The surface covered by the binder, a nanobody, lay across strands and loops of the PpiC domain of a parvulin-like PPIase from Rickettsia typhi, where aromatic and aliphatic side chains were interspersed with charged ones.

Target sequence: KEQIKVAHILVKSQKEANTVKTKLSKGGNFNKLAEEFSLDKATASNGGVIGYIILNQSGQLVPEFENKAFALKVNEVSTPVKTDFGWHIIKVLE

Starting nanobody: EVQLVESGGGLVQPGGSLRLSCAASGFTLDNRVSSWVRQAPGKGLEWIGRINPFGDTEYNPSLKSLVTISRDNSKNTLYLQMNSLRAEDTATYYCATRGLYNPGGARDYWGQGTTVTVSS

Here is the predicted structure of the unmutated complex.
């Protein structure tokens, strides 16, 4: 089974997600951007860190999120991902 | 101590209106996707609709004109407003909620249900 450690920044709209992605591509700090922009208050103050997830073992996250996250390499930041919770920028940490 | 508790059920006349409540304790509803589902006697579950963290709603098309889902974050409570009730709306009504991630395996929390009987 594959296990990864993930973080995310959750925003309301694709426009906001694109803004965050642009700031990241210009050298912005993922942790600081999560603190500033993320609507996920459970993780925002800790750099957006969700923790470890295991593919298909627990159903910990919605499929759209999991599928994108497991396609990323370590330290890779995703394109914006839409879920019922908003728009996510996902980073695999480990 | 995580709980969802539905209330507001009871006997109502056809054509009447009823508001059901779903009070959450042990967690907050403001960052969750919350749903109403019903089960008529002897039937399977029927999805009524859901509300996301932003207040956007989606409804079963067959019920859309009859129901409204809302959430009061200050009371940590989900509501189902039902209008123009019919005998076929007789059912047990459940609220359910899910977060973005579910450590420990369970995807949704469910309430115990409240029973609505529509009878002339």
């Amino acid at each position: 089974k594959e296990q990864i450690k993930v973080a995310h920044i959750l925003v309301k709209s694709q426009k906001e997600a694109n803004t965050v992605k642009t700031k990241l591509s210009k050298g912005g700090n993922f942790n600081k951007l999560a603190e500033e922009f993320s609507l996920d208050k459970a993780t925002a103050s800790n750099g957006g860190v969700i923790g470890y997830i295991i593919l298909n073992q627990s159903g910990q996250l919605v499929p759209e999120f999991e599928n994108k996250a497991f396609a990323l390499k370590v330290n890779e930041v995703s394109t914006p991902v839409k879920t019922d919770f908003g728009w996510h920028i996902i980073k695999v940490l480990e | 101590e995580v709980q969802l508790v539905e209330s507001g059920g009871g006997l109502v006349q056809p054509g009447g209106s009823l508001r059901l409540s779903c009070a959450a304790s042990g967690f907050t509803l403001d960052n969750r996707v919350s749903s109403w589902v019903r089960q008529a006697p002897g039937k399977g579950l029927e999805w009524i609709g859901r509300i996301n963290p932003f207040g956007d709603t989606e409804y079963n098309p067959s019920l859309k004109s009859l129901v409204t889902i809302s959430r009061d974050n200050s009371k940590n409570t989900l509501y189902l407003q039902m209008n123009s009730l019919r005998a076929e709306d007789t059912a047990t009504y459940y609220c359910a909620t899910r977060g973005l991630y579910n450590p420990g395996g369970a995807r949704d929390y469910w309430g115990q249900g409240t029973t609505v009987t529509v009878s002339s």

All complexes were modelled, and the binding outcomes drawn from them were predictions rather than measurements. Residues were numbered sequentially along each chain, without an antibody scheme.

Initially, binder V33, P53, F54 and L100 surrounded target F85, while binder R50 and R98 formed salt bridges with target D84. Binder Y101 reached target D40, I50 and L61. Each trial was compared with the baseline, the best design up to that point.

## Trial 1

Following N31W/N52H/P53N/L100P, the nanobody was predicted to bind far more weakly, and the set was discarded. Binder P53 and L100 had both rested against target F85. The variant could not be placed reliably, so the loss could not be traced to one replacement.

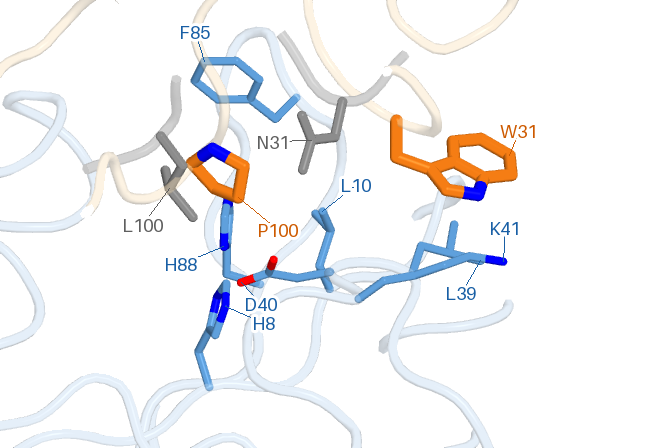
L100P and N31W near target H8, D40, F85 and H88, with old side chains gray, new ones orange and target residues blue. Throughout, dashed lines are the polar contacts of just the one model drawn; the description keeps to bonds found in a majority of the models.

## Trial 2

The P53H variant was computed to bind less tightly than the baseline and was dropped. This CDR2 proline had packed against target F85. A larger, polar histidine may have fitted poorly or altered the loop, although no dependable structure emerged to show this.

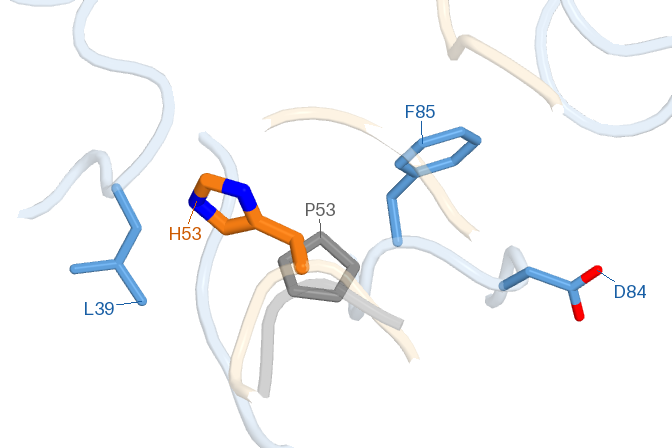
P53H beside target L39, D84 and F85.

## Trial 3

When the binder took on N31V, its predicted engagement was roughly preserved, and the baseline stood. In CDR1, valine only grazed target F85, as asparagine had. Elsewhere, new contacts from binder R98 and L100 to target V62 may have offset the lost salt bridge between binder R50 and target D84.

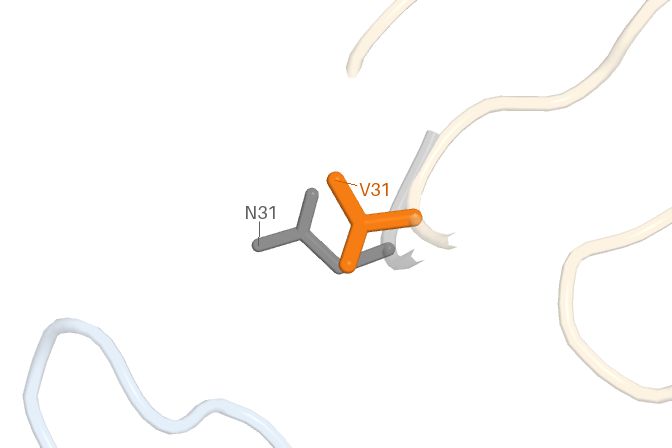
N31V, with no target residue close enough to draw.

## Trial 4

R98F left the modelled hold on the target about as it was, and was not adopted. This CDR3 position exchanged a salt bridge with target D84 for packing against target F85, while binder Y101 lost target D40 and I50. Aromatic packing, with a new hydrogen bond from binder R107 to the backbone of target G59, plausibly compensated.

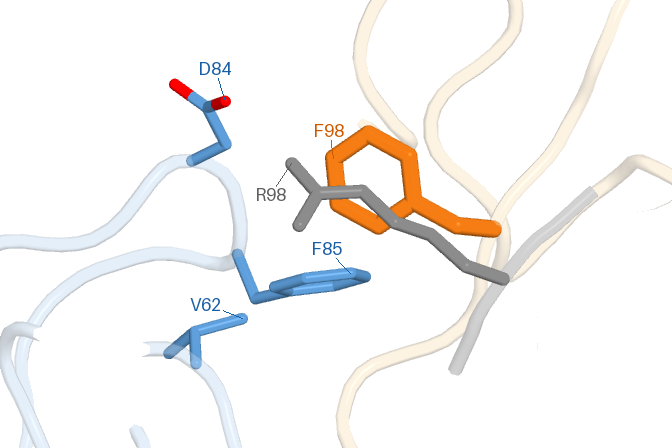
R98F beside target V62, D84 and F85.

## Trial 5

Following V33Y/R50Y/F54Y/Y101M, predicted binding was far weaker, and the baseline was retained. All four positions had contacted the target. The replacements removed the charge that paired with target D84 and the tyrosine that bonded to target D40, and added bulk beside target F85. Any of these could have mattered, but the new pose was too uncertain to interpret.

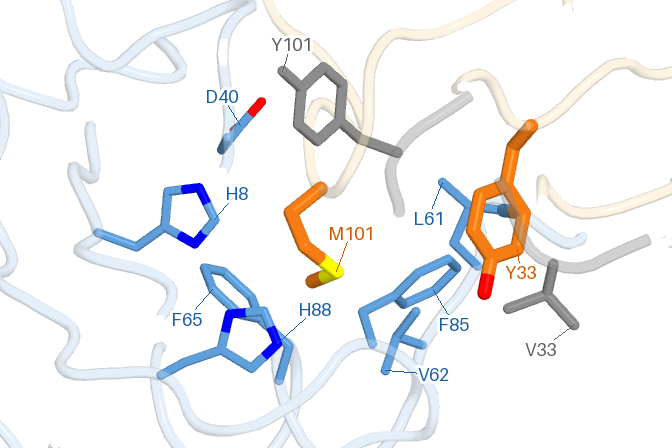
Y101M and V33Y with target H8, D40, L61 and F85.

## Trial 6

The L100Y variant was predicted to bind more tightly and became the baseline. Tyrosine kept this CDR3 leucine's contacts with target L61, F85 and H88, and added packing that included target I50 and V62. It also hydrogen-bonded to target H8 and D40 and, backbone to backbone, to target V62. Binder Y101 gave up target D40 for Q60. A ring tipped with a hydroxyl apparently suited a hydrophobic site with polar partners within reach.

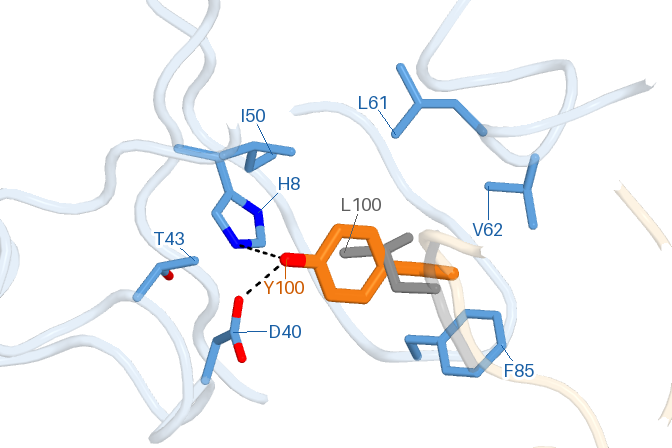
L100Y among target H8, D40, I50, L61, V62 and F85.

## Trial 7

When the binder took on L29S/N31I/Y100L/N102D, its predicted engagement was enhanced, and all four replacements were carried forward. The pose shifted. In CDR1, I31 packed against target L10, D40 and F85, whereas S29 made no steady contact. The restored L100 touched only target F85, and binder Y101 took over the hydrogen bonds to target H8 and D40. Binder position 102 lost its backbone bond to target Q60. The new CDR1 packing may have outweighed the losses, but no replacement was isolated here.

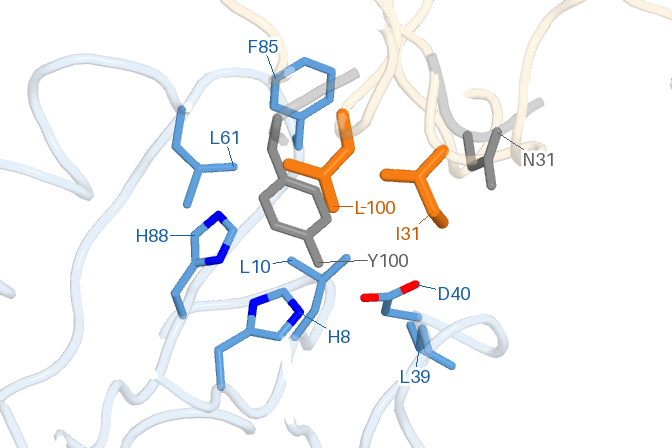
Y100L and N31I with target H8, L10, D40 and F85.

## Trial 8

I31N/R98Y/L100F/A106N left the computed hold looser and was rejected. In a shifted pose, binder F100 packed broadly, reaching target H8, I50 and F65 among others. However, N31 lost the isoleucine's packing, Y98 replaced the salt bridge to target D84 with a hydrogen bond, and binder Y101 lost its bonds to target H8 and D40. Binder N106 remained peripheral. Extra packing at position 100 seemingly failed to cover these losses.

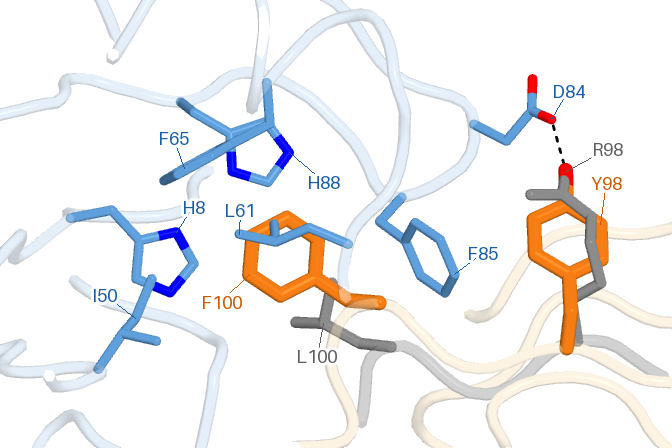
L100F and R98Y with target H8, I50, F65, D84 and F85.

## Trial 9

Following I31S/R32M/R50N/P53V, the nanobody was expected to bind far more weakly, so the baseline stood. No trustworthy pose was obtained. Serine probably could not reproduce the packing of binder I31 against target L10 and F85, and asparagine lacked the charge that binder R50 had offered target D84, but the individual effects remained unresolved.

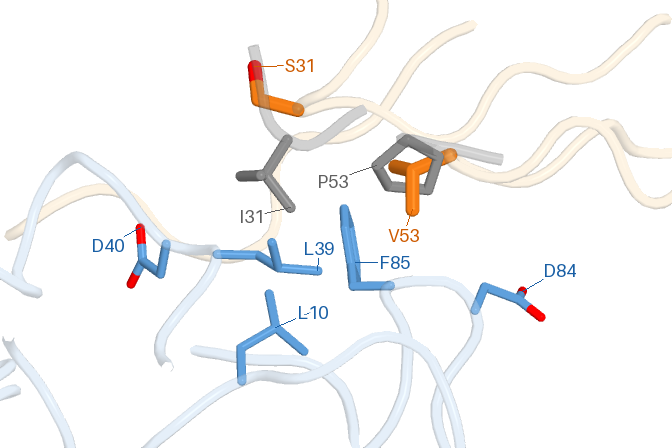
I31S and P53V with target L10, D40, D84 and F85.

## Trial 10

The G99V/G104D/A106N/D108Y variant was computed to bind more tightly and became the baseline. Of these CDR3 residues, V99 merely brushed target F85 and the others made no steady contact; position 104 even lost backbone bonds to target Q60 and V62. Meanwhile, binder L100 gained packing against target L61 and H88, and Y101 traded its hydrogen bonds with target H8 and D40 for one to the backbone of target Y52. The replacements' own contacts did not explain the gain, which suggested an indirect effect on loop shape.

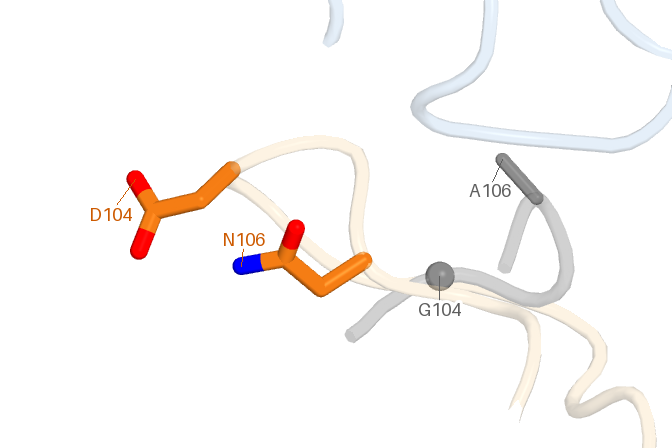
G104D and A106N, with the old binder laid onto the new pose and no target residue close enough to draw.

## Trial 11

When the binder took on I31D/R32Y/D102N/R107K, its modelled engagement was impaired, and the set was dropped. D31 put a negative charge near target D40, where isoleucine had packed. K107 lost the arginine's contacts along target G59 to V62, and binder R98 lost its salt bridge to target D84. Binder positions 32 and 102 kept their contacts, so repulsion and the lost arginine interactions were the likelier causes.

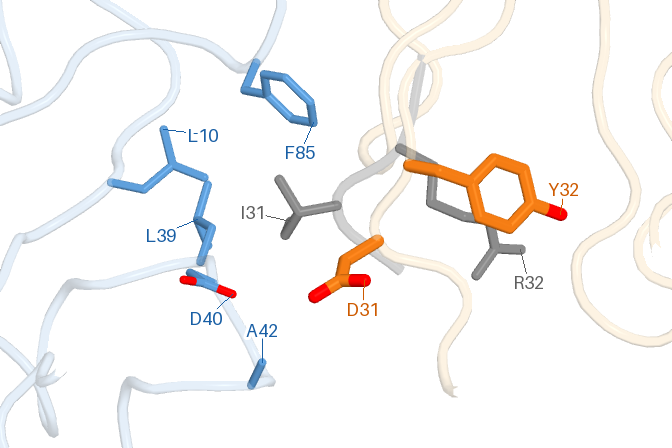
I31D and R32Y with target L10, L39, D40 and F85.

## Trial 12

S29L/I31D/V99G/D102N left the predicted hold far looser and was not kept. The pose shifted, D31 only skimmed target F85, binder F54 left target L10 and L39, and binder R98 lost its salt bridge. Added contacts from N102 to target G59 and Q60 apparently could not make up the difference.

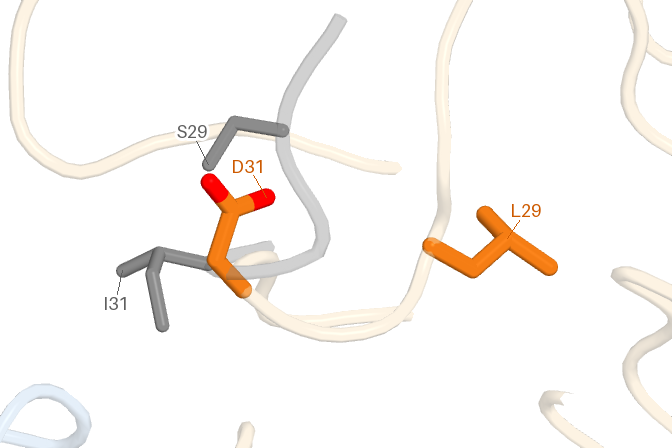
I31D and S29L, with the old binder overlaid on the new pose and no target residue within drawing range.

## Trial 13

Following S29L/I31N/R98Y/D102G, computed binding was far weaker, and the baseline was unchanged. N31 gave up the isoleucine's packing, Y98 offered target D84 a hydrogen bond in place of a salt bridge, and G102 lost the backbone bond to target Q60. Binder F54, L100 and Y101 also shed contacts, suggesting a disturbance beyond the replaced positions.

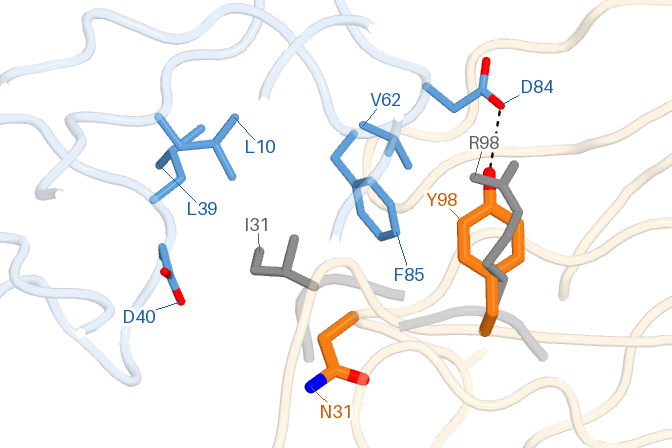
R98Y and I31N with target L10, D40, D84 and F85.

## Trial 14

The S29L variant was predicted to bind far less tightly and was rejected. Serine had only brushed target D40 and A42, and leucine made no steady contact, yet nearby binder I31 lost its packing against target L10, D40 and F85. Like charges also met, with binder R50 near target K82 and binder E58 near target D84. The small serine probably allowed CDR1 to present I31 to the target. This replacement could have accounted for much of the loss in the preceding two trials.

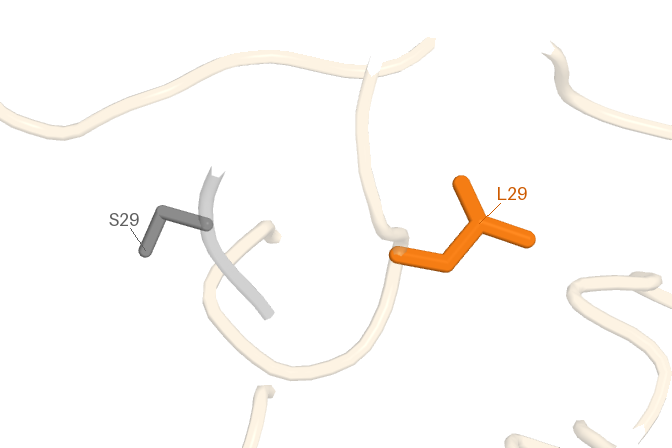
S29L, with the old binder superposed on the new pose and no target residue near enough to draw.

## Trial 15

When the binder took on S29L/E58K/V99N/D102N, its expected engagement was greatly impaired, and the set was discarded. K58 in CDR2 and N99 in CDR3 scarcely met the target, and N102 kept the backbone bond to target Q60. Although binder D30 gained a salt bridge with target K41, binder I31 again lost its packing, consistent with the effect of S29L alone.

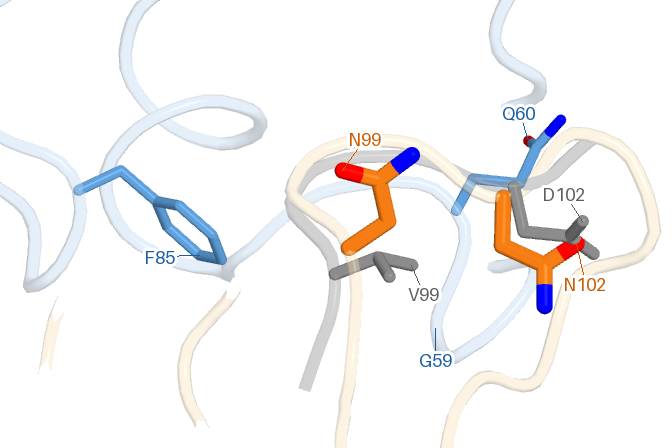
D102N and V99N beside target G59, Q60 and F85.

## Trial 16

L100H left the modelled hold far looser, so leucine was retained. Histidine packed against target H8 and F85 and made a backbone bond to target V62, but lost the leucine's packing against target L61, V62 and H88. Binder Y101 also lost its bond to target Y52. Histidine was perhaps too polar to substitute for leucine and too short to bond as tyrosine had.

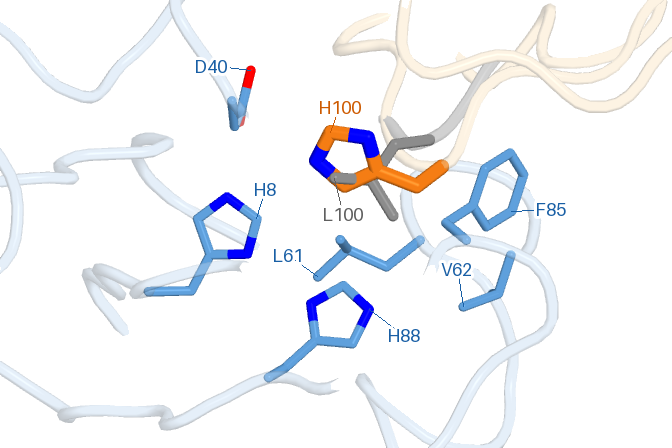
L100H among target H8, L61, V62, F85 and H88.

## Trial 17

Following R98Y/V99I/Y101A/R107N, predicted binding was far weaker, and the baseline stood. Binder R98 had paired with target D84, Y101 had covered target I50, I53, Q60 and L61, and R107 had lain along target G59 to V62. Replacing them together probably stripped much of the CDR3 interface, although the variant could not be positioned with confidence.

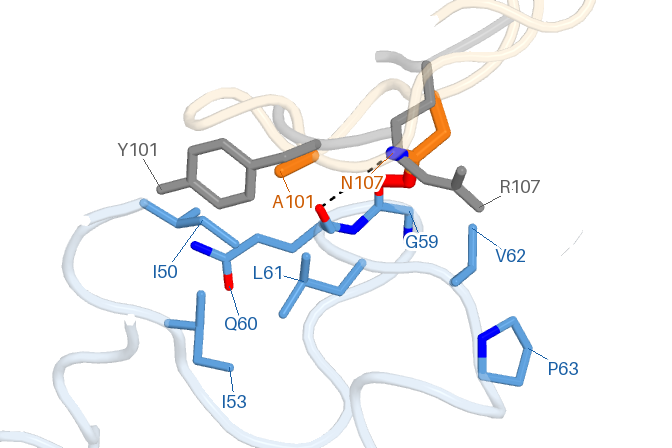
R107N and Y101A with target I50, I53, G59, Q60, L61 and V62.

## The resulting design

The best design came from trial 10 and differed from the start by L29S/N31I/G99V/N102D/G104D/A106N/D108Y. It was predicted to bind far better than the starting nanobody, with moderate confidence in its interface.

Final sequence: EVQLVESGGGLVQPGGSLRLSCAASGFTSDIRVSSWVRQAPGKGLEWIGRINPFGDTEYNPSLKSLVTISRDNSKNTLYLQMNSLRAEDTATYYCATRVLYDPDGNRYYWGQGTTVTVSS

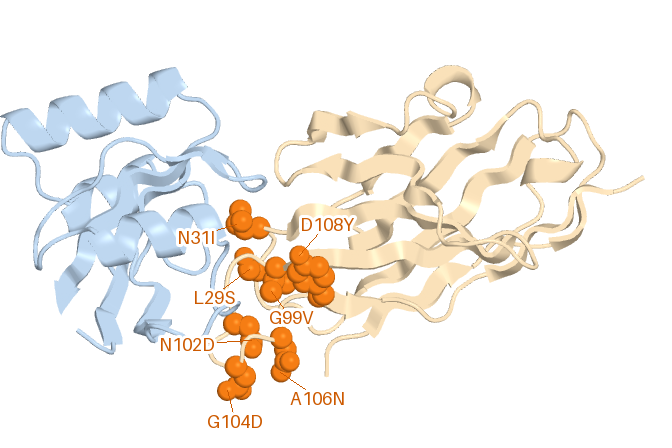
The whole final complex, with the target pale blue, the binder pale orange and side chains that differ from the start as orange spheres.

The predictions favored a binder that enclosed target F85 with nonpolar side chains, here I31, V33, P53 and L100, with binder F54 extending over target L10, K12 and L39. Binder R50 and R98 supplied positive charge to target D84, although phenylalanine at 98 was tolerated in the starting design. Binder Y101 and R107 laid long side chains against the target loop around Q60 and L61, supported by backbone bonds from binder D102 and P103.

At binder position 100, the models favored leucine over histidine and, in the starting background, tyrosine over leucine. Serine at 29 appeared to sustain the packing of I31 while hardly touching the target itself. The clearest replacements to avoid were S29L, P53H and L100H, each unfavorable alone. Evidence from combined replacements also argued, less firmly, against an acidic residue at binder position 31, near target D40, and against shortening binder Y101 or R107.